# Shaping a nanobody against a bacterial cupin

The target is a bacterial cupin: MELNNMNMKVFNELSDIKEVEIMPGLHAKILHSKNQTIVFWRIEEGADLPAHSHPHEQISIINSGDFKLRIGNKERVLSTGSIAIIPSNVEHEAKALTYCEITDVFNPCREDLKYSENEG

The starting nanobody, numbered sequentially along its chain, is: EVQLVESGGGLVQAGGSLRLSCAASGRTSSIFHMGWFRQAPGKERTFVARIMVIGGKPYYADSVKGRFTISRDNAKNTVYLQMNSLKPEDTAIYYCAARSFFYSDDKGRYWGQGTQVTVSS

Folding the sequences together gives this model.
Amino acid sequence: MELNNMNMKVFNELSDIKEVEIMPGLHAKILHSKNQTIVFWRIEEGADLPAHSHPHEQISIINSGDFKLRIGNKERVLSTGSIAIIPSNVEHEAKALTYCEITDVFNPCREDLKYSENEG
Amino acid sequence: EVQLVESGGGLVQAGGSLRLSCAASGRTSSIFHMGWFRQAPGKERTFVARIMVIGGKPYYADSVKGRFTISRDNAKNTVYLQMNSLKPEDTAIYYCAARSFFYSDDKGRYWGQGTQVTVSS
């Protein structure tokens, strides 16, 4: 794979991505491209995602489970196949009502989630 | 907002030890790692060490491996940097840093004011 030896790995497998527990019950696999970040969540039943916002637009895809999501002043319980669009800088929070698997996509890339031995 | 306050810096002779502390306060619930950077006079700020909040896995710059140990107090939002076998090259301002998963840019990256470490030969 030689699009550019130093820029990007173009083929990826979920099994090769390290899972990190970000907060109790919130397990993430994170993949970055130049312009996007994708997070593959495994979320234990009852876990809370605290209220927060970010400049990145976010799309949340509910792959499985029941997930209560508040976006600004709107709230809904989402289930398998639901897709939410979270606009830039809009506060959101959530609670997993069951075990959930969720894919989040961010644009632009979440540079704040990149870390190495040389970054904080 | 997250506030980080460093302490424990000072003057020490080469071969000596110091222990730095960094206490976090404010909206700390989504901080997923904390750590240390340093900046020598006229140089860029560089990574020293970090520790994951969950699991406690430490990471070190090559220049400090085996000499520095990062740890975290589970009962407090406080991280420590134990610096042993100090060298004059370790002289720098040491900055505590924290990252939050659920915030980006100005909201997800936090720095302390820094604490001076001076290692005399």
């Amino acid at each position: 794979m030689e699009l550019n030896n130093m820029n990007m790995k173009v083929f990826n497998e979920l099994s090769d991505i390290k899972e990190v527990e970000i907060m109790p019950g919130l397990h993430a696999k994170i993949l970055h491209s130049k312009n996007q970040t994708i997070v593959f969540w495994r979320i234990e039943e009852g876990a809370d995602l605290p209220a927060h916002s970010h400049p990145h637009e976010q799309i949340s895809i509910i792959n499985s489970g029941d997930f209560k999501l508040r976006i600004g002043n709107k709230e809904r319980v989402l289930s398998t196949g639901s897709i939410a669009i979270i606009p830039s800088n809009v506060e959101h929070e959530a609670k997993a009502l069951t075990y959930c698997e969720i894919t989040d996509v961010f644009n632009p890339c979440r540079e704040d989630l990149k870390y190495s031995e040389n970054e904080g | 907002e997250v506030q980080l306050v460093e302490s424990g810096g000072g003057l020490v002779q080469a071969g000596g030890s110091l222990r730095l502390s960094c206490a976090a306060s404010g909206r700390t619930s989504s901080i997923f790692h904390m750590g240390w950077f340093r900046q020598a006079p006229g140089k860029e700020r560089t990574f020293v060490a970090r520790i994951m909040v969950i699991g406690g896995k430490p990471y070190y710059a090559d220049s400090v491996k085996g000499r520095f140990t990062i740890s975290r107090d589970n009962a407090k939002n406080t991280v420590y940097l134990q610096m042993n076998s100090l060298k004059p090259e370790d002289t720098a301002i040491y900055y505590c840093a924290a990252r939050s998963f659920f915030y980006s840019d100005d909201k997800g990256r936090y720095w302390g004011q820094g604490t001076q470490v001076t290692v005399s030969s």

Nothing here is measured in a lab: every structure and every outcome is a computed prediction.

## The binder's CDR3 loop

The starting design is the first reference, and its placement on the target is too uncertain to assign contacts. Do Arg99→Glu and Phe102→Ser, both in its CDR3, improve complementarity at the interface?

No, predicted binding worsens. The variant cannot be placed reliably either, so no contact shows whether the reversed charge or the lost ring matters more.

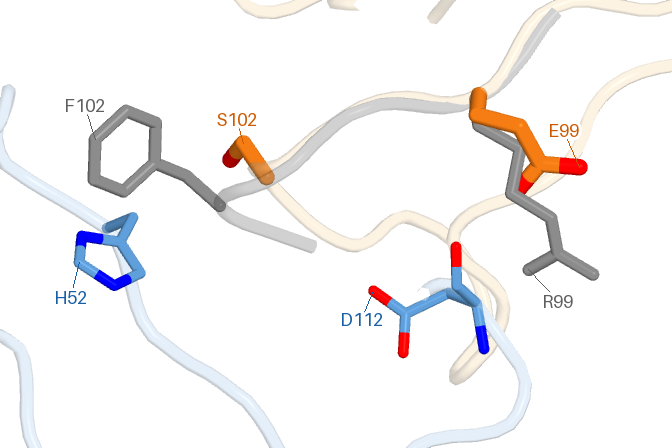
Arg99→Glu and Phe102→Ser near target His52 and Asp112, with the old binder laid onto the new pose (old side chains gray, new ones orange, target residues blue). In every panel, a dashed line is a polar contact in that particular model; some don't hold up in repeat predictions, and the text doesn't count them.

Binder Phe101 and Tyr103 also have no dependable contacts in the reference. How is binding affected by Phe101→Leu with Tyr103→Lys?

Negatively, the prediction says, and the placement remains uncertain. Aromatic rings offer broad packing surfaces, so their removal is a possible cause.

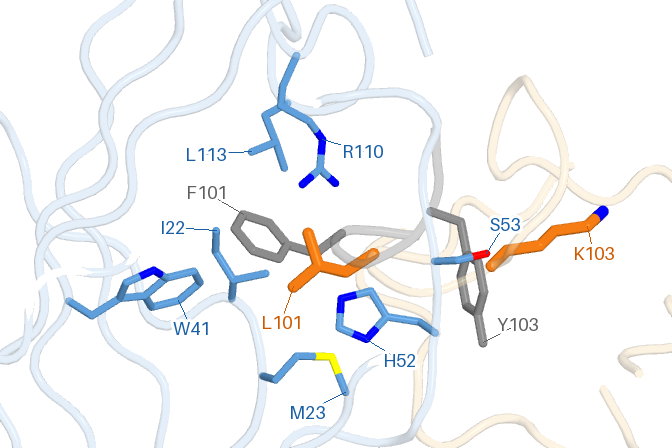
Phe101→Leu and Tyr103→Lys among target Ile22, Trp41, His52 and Leu113.

True or false: Ile54→Asn in CDR2 with Phe101→Tyr, again at positions without assignable partners, would boost the binder's affinity.

False; predicted affinity stays about level, and the reference stands. Tyrosine keeps an aromatic ring, which may make it tolerable, but there are no reliable contacts to check.

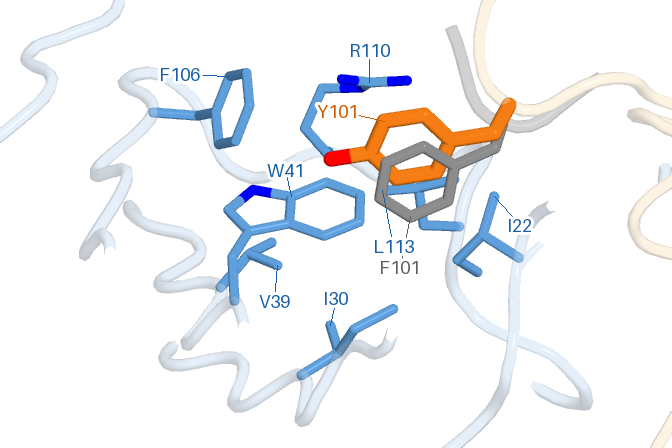
Phe101→Tyr with target Ile22, Val39, Trp41 and Leu113.

Binder Ser30 in CDR1 and Ser104 in CDR3 likewise lack known partners. True or false: the variant with Ser30→Gly and Ser104→Ile would outperform the reference.

True, it is predicted to outperform it, and it becomes the reference. The binder now takes a definite position, with its Ile104 against target His54, Arg110 and Asp112, and its Gly30 grazing target Ile22 and Met23. Isoleucine may supply packing surface while glycine lets CDR1 fit closely, though their effects cannot be separated.

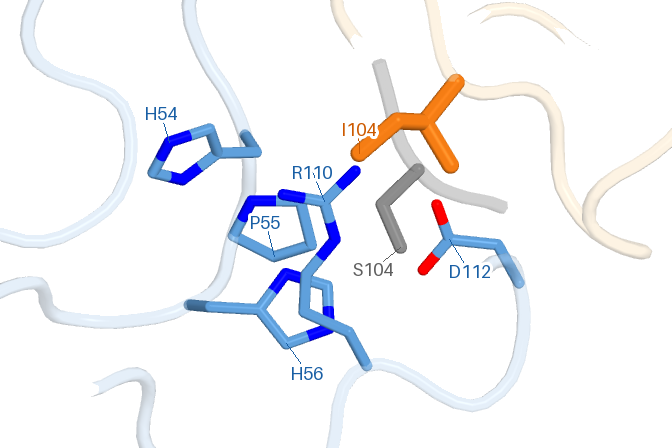
Ser104→Ile beside target His54, Arg110 and Asp112.

## The target's C-terminal loop and nearby surfaces

Binder Arg50, in CDR2, rests against target Tyr115 and Gly120 and hydrogen-bonds to the Ser116 backbone. Binder Arg109, in CDR3, hydrogen-bonds to the backbone of target Gly120. Does the variant with Arg50→Lys and Arg109→Asn bind more tightly than the reference?

No, far less tightly in the prediction, and it loses its defined placement. Lysine keeps the charge, but neither replacement offers arginine's reach and flat hydrogen-bonding tip, which probably suit this exposed backbone.

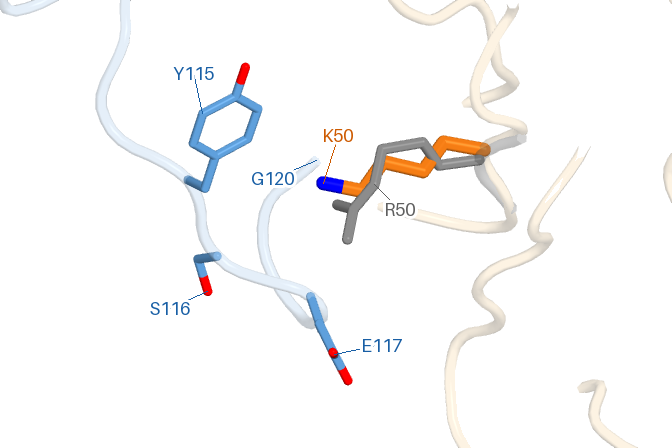
Arg50→Lys with target Tyr115, Ser116, Glu117 and Gly120.

Binder Gly30 skims target Ile22 and Met23, while binder Tyr103 leans on target His52. What's the verdict on Gly30→Ser with Tyr103→Ser?

Unfavorable, with much weaker predicted binding and no trustworthy pose. Losing the ring against the histidine could be responsible, as could restoring a side chain at position 30.

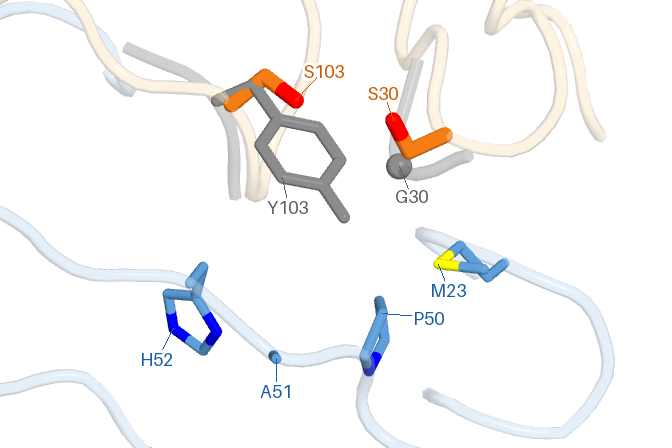
Gly30→Ser and Tyr103→Ser near target Met23, Pro50, Ala51 and His52.

Binder Phe101 nestles among target Ile22, Val39, Trp41 and Leu113, and its backbone hydrogen-bonds to target Arg110. Binder Arg109 still holds the backbone of target Gly120. Do Phe101→Lys and Arg109→Tyr improve complementarity?

No, modelled binding worsens greatly, and the binder can no longer be placed. Burying a charge in that hydrophobic pocket would likely be costly, and losing the arginine may add to the penalty.

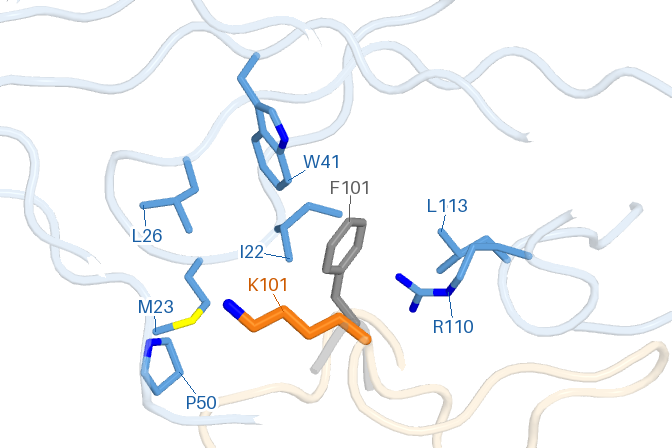
Phe101→Lys, laid onto the earlier design's pose, among target Ile22, Trp41, Arg110 and Leu113.

Binder His33, in CDR1, lies against target Tyr115 and Gly120. Binder Lys57, in CDR2, sits near another positive charge, target Lys18. How is binding affected by His33→Tyr with Lys57→Arg?

Positively, as computed, and both substitutions enter the reference. Tyr33 keeps only the Gly120 contact, while Arg57 forms a salt bridge with target Glu117. Binder Met52 takes over from Arg50 against target Tyr115, and binder Ser29 meets target Met23. Trading repulsion for attraction is a plausible reason, although neither substitution is tested alone.

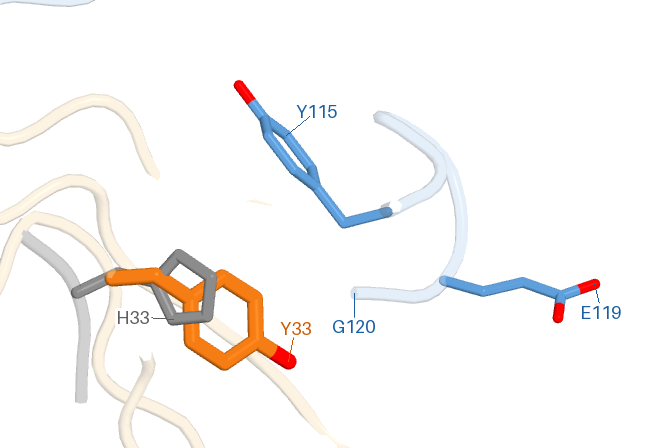
His33→Tyr beside target Tyr115, Glu119 and Gly120.

## CDR1 beside target Ile22 and Met23

In CDR1, Ser29 touches target Met23, and Phe32 fits against target Val20, Ile22, Leu113 and Tyr115. True or false: Ser29→Tyr with Phe32→Tyr would boost affinity.

False; predicted affinity goes down. Tyr29 adds contact with target Pro50 and a hydrogen bond to the Asp48 backbone. Tyr32 leaves target Val20 and bonds to the Asp112 backbone. Meanwhile, binder Arg50, Tyr59 and Arg99 lose contacts along the target's C-terminal loop, which may outweigh the local gains.

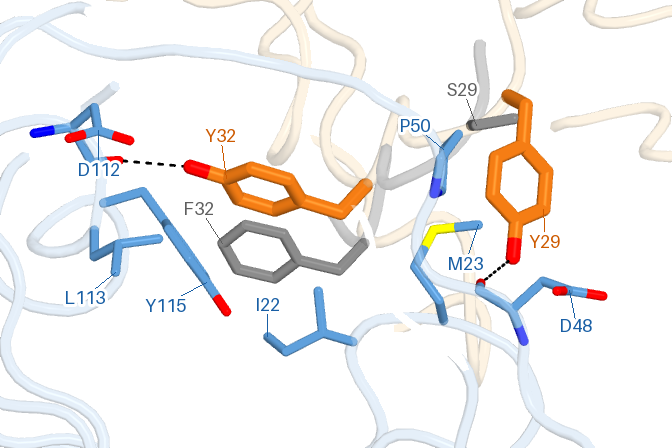
Ser29→Tyr and Phe32→Tyr with target Met23, Asp48, Pro50, Asp112 and Leu113.

The reference keeps Ser29 against target Met23, and its Val53, in CDR2, has no lasting contact. True or false: the variant with Ser29→Tyr and Val53→Leu would outperform the reference.

False, it is expected to underperform. Tyr29 again reaches target Pro50 and Asp48, while Leu53 finds no partner. Binder Phe101 loses target Val39, and binder Arg50 and Tyr103 lose hydrogen bonds, although Tyr59 gains one. A bulky residue at position 29 may nudge the other loops out of place.

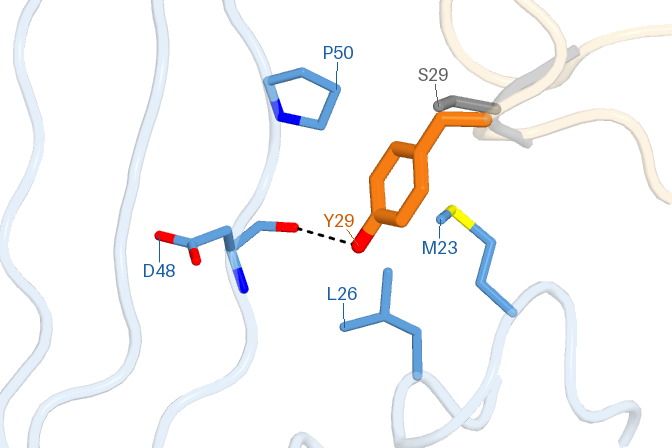
Ser29→Tyr near target Met23, Leu26, Asp48 and Pro50.

Binder Phe32 still contacts target Val20, Ile22, Leu113 and Tyr115, and Asp105 in CDR3 has no consistent partner. Does the variant with Phe32→Tyr and Asp105→Ser bind more tightly than the reference?

Yes, more tightly by prediction, so it is the new reference. Tyr32 retains just target Ile22 and Leu113, Ser105 stays unengaged, and binder Phe102 gains target Leu49. These contacts do not readily explain the gain. Removing a negative charge might help against the target's acidic C-terminal loop, but that is conjecture.

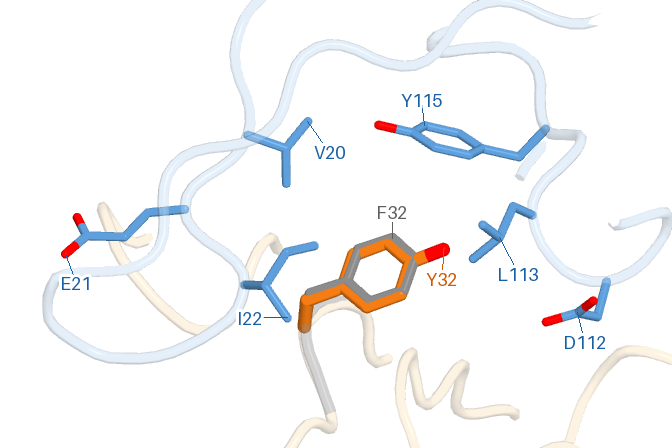
Phe32→Tyr among target Val20, Ile22, Leu113 and Tyr115.

In this reference, Ser29 touches target Met23 and Arg109 bonds to the backbone of target Gly120. What's the verdict on Ser29→Tyr with Arg109→Gln?

Unfavorable, with far weaker computed binding. Tyr29 adds target Pro50, but Gln109 holds nothing steadily and the binder shifts. Despite new contacts by its Tyr32 and Tyr103, its Phe37, Phe47 and Arg50 lose interactions with the target's tail. Arg109 may help pin that tail, with glutamine too short to do so.

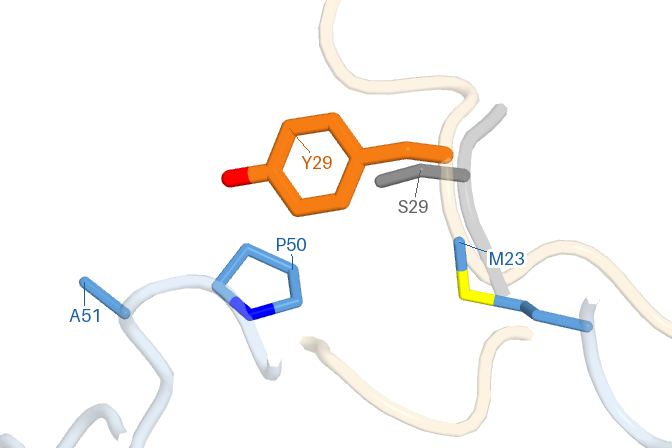
Ser29→Tyr beside target Met23, Pro50 and Ala51.

Binder Lys107, in CDR3, makes no persistent contact, whereas Ser29 meets target Met23. Do Ser29→Tyr and Lys107→Asn improve complementarity?

No, predicted binding worsens. Tyr29 reaches target Pro50 and Asn107 remains free. Binder Arg50 loses a salt bridge to target Glu117, and binder Phe101 and Phe102 lose target Val39 and Met23 respectively. Tyr29 accompanies a decline with each partner substitution, suggesting that its extra contacts cost more than they give.

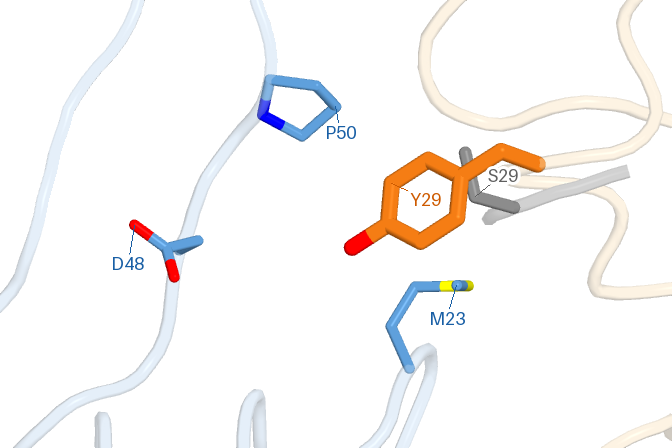
Ser29→Tyr with target Met23, Asp48 and Pro50.

## The CDR3 aromatics and CDR2

Binder Tyr33 touches target Gly120, and binder Phe102 lies among target Met23, Leu26, Leu49, Pro50 and His52. How is binding affected by Tyr33→Leu with Phe102→Trp?

Positively, in the prediction, and the pair is carried forward. Trp102 keeps the same neighbors, while Leu33 touches target Tyr115 as well as Gly120. Binder Tyr32 also gains target Tyr115 and a bond to the Asp112 backbone, though the Arg50 salt bridge is among the contacts lost. The larger ring may cover its mostly nonpolar patch better, and leucine may let the tail settle closer.

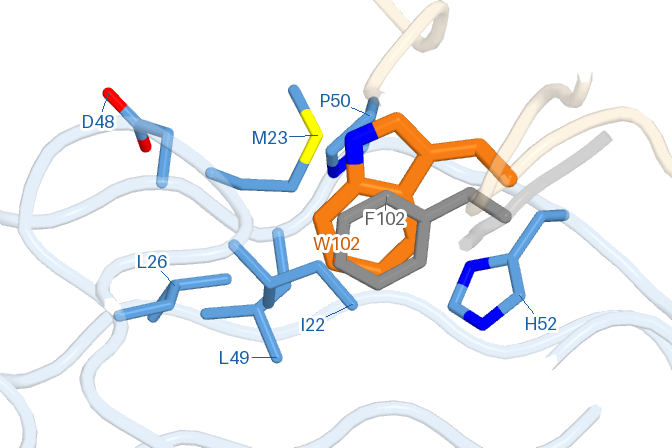
Phe102→Trp among target Met23, Leu26, Leu49, Pro50 and His52.

Binder Ile54 sits against target Glu21, Met23 and Pro24, while binder Tyr103 only brushes target Pro50, Ala51 and His52. True or false: Ile54→Leu with Tyr103→Glu would boost affinity.

False; predicted affinity falls sharply. Leu54 keeps the same partners, Glu103 has no stable ones, and binder Phe101 loses target Met23. Such modest changes hardly explain the drop. Tyr103 may support the shape of CDR3, since variants with lysine or serine there also fare worse.

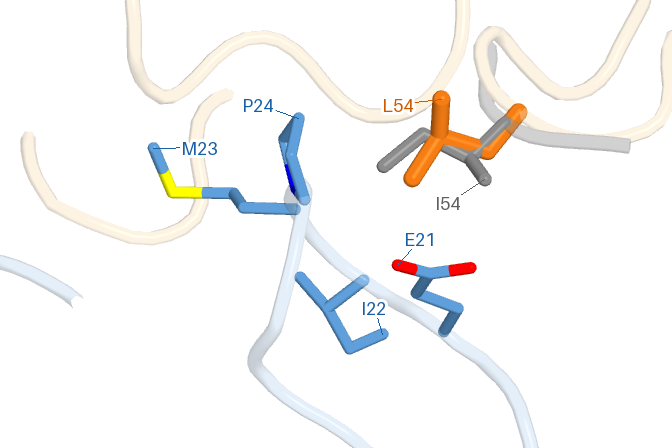
Ile54→Leu beside target Glu21, Met23 and Pro24.

Binder Gly30 lightly touches target Met23, and binder Arg50 rests on target Gly120. True or false: the variant with Gly30→Pro and Arg50→Val would outperform the reference.

False, it is predicted to underperform by a wide margin. Pro30 still grazes Met23, and Val50 scarcely reaches target Tyr115. Binder Arg57 and Tyr59 gain contacts, but binder Tyr32, Leu33 and Met52 lose packing along the C-terminal loop. Proline may constrain CDR1, and the short valine may leave the tail unsupported.

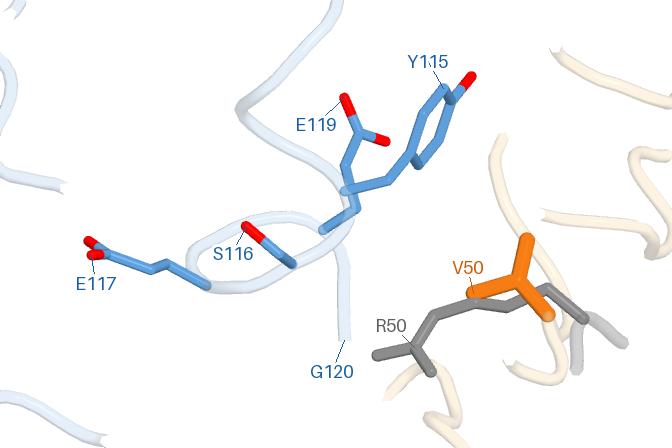
Arg50→Val with target Tyr115, Glu117 and Gly120.

Binder Arg50 still meets target Gly120. Binder Phe101 sits among target Ile22, Met23, Trp41 and Leu113, its backbone bonded to target Arg110. Does the variant with Arg50→His and Phe101→Ser bind more tightly than the reference?

No, much less tightly as modelled, and its placement becomes uncertain. Serine probably leaves the hydrophobic pocket empty, while histidine lacks arginine's reach.

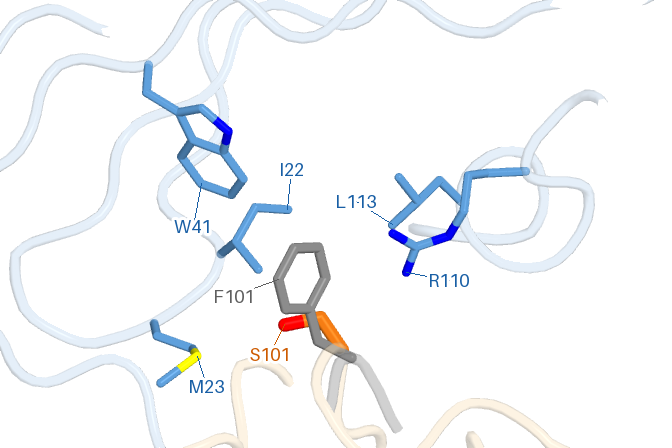
Phe101→Ser among target Ile22, Met23, Trp41, Arg110 and Leu113.

## The whole interface

The best design overall carries Ser30→Gly, Phe32→Tyr, His33→Leu, Lys57→Arg, Phe102→Trp, Ser104→Ile and Asp105→Ser, and is predicted to bind far better than the start. Its sequence is: EVQLVESGGGLVQAGGSLRLSCAASGRTSGIYLMGWFRQAPGKERTFVARIMVIGGRPYYADSVKGRFTISRDNAKNTVYLQMNSLKPEDTAIYYCAARSFWYISDKGRYWGQGTQVTVSS

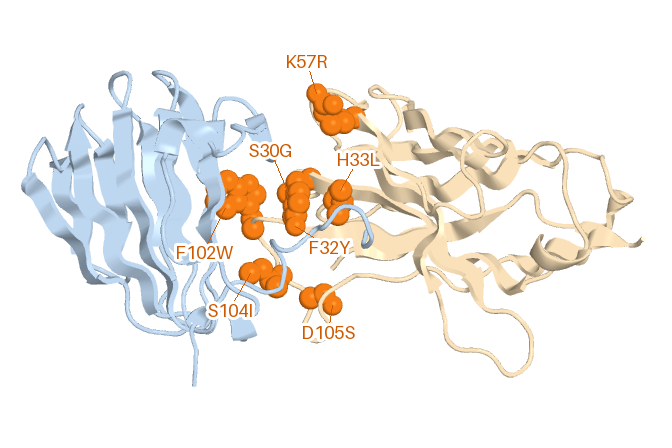
The final complex, with the target pale blue, the binder pale orange and side chains that differ from the start as orange spheres.

The predictions favor aromatic CDR3 residues against the target's nonpolar surface: binder Phe101 in the pocket of target Ile22, Met23, Trp41 and Leu113, and binder Trp102 by target Leu26, Leu49 and Pro50. They also favor keeping the binder's Tyr103 despite its light contact, with isoleucine at 104 and glycine at 30. Binder Ile54 covers target Glu21, Met23 and Pro24.

Along the target's C-terminal loop, they favor packing combined with hydrogen bonds to the backbone. Binder Tyr32, Leu33 and Met52 gather around target Tyr115, while the binder's framework Phe37 and Phe47 support the tail. Its Tyr59, Arg99 and Arg109 supply hydrogen bonds, and its Arg50 reaches target Gly120. A salt bridge to target Glu117 appears dispensable, since the final design has none and its Arg57 lies near target Lys18.

The predictions argue against a charged or small polar residue at binder position 101, tyrosine at 29, and giving up the rings at 102 and 103 or the arginines at 50, 99 and 109. Because every substitution comes paired with another, each of these preferences remains an inference.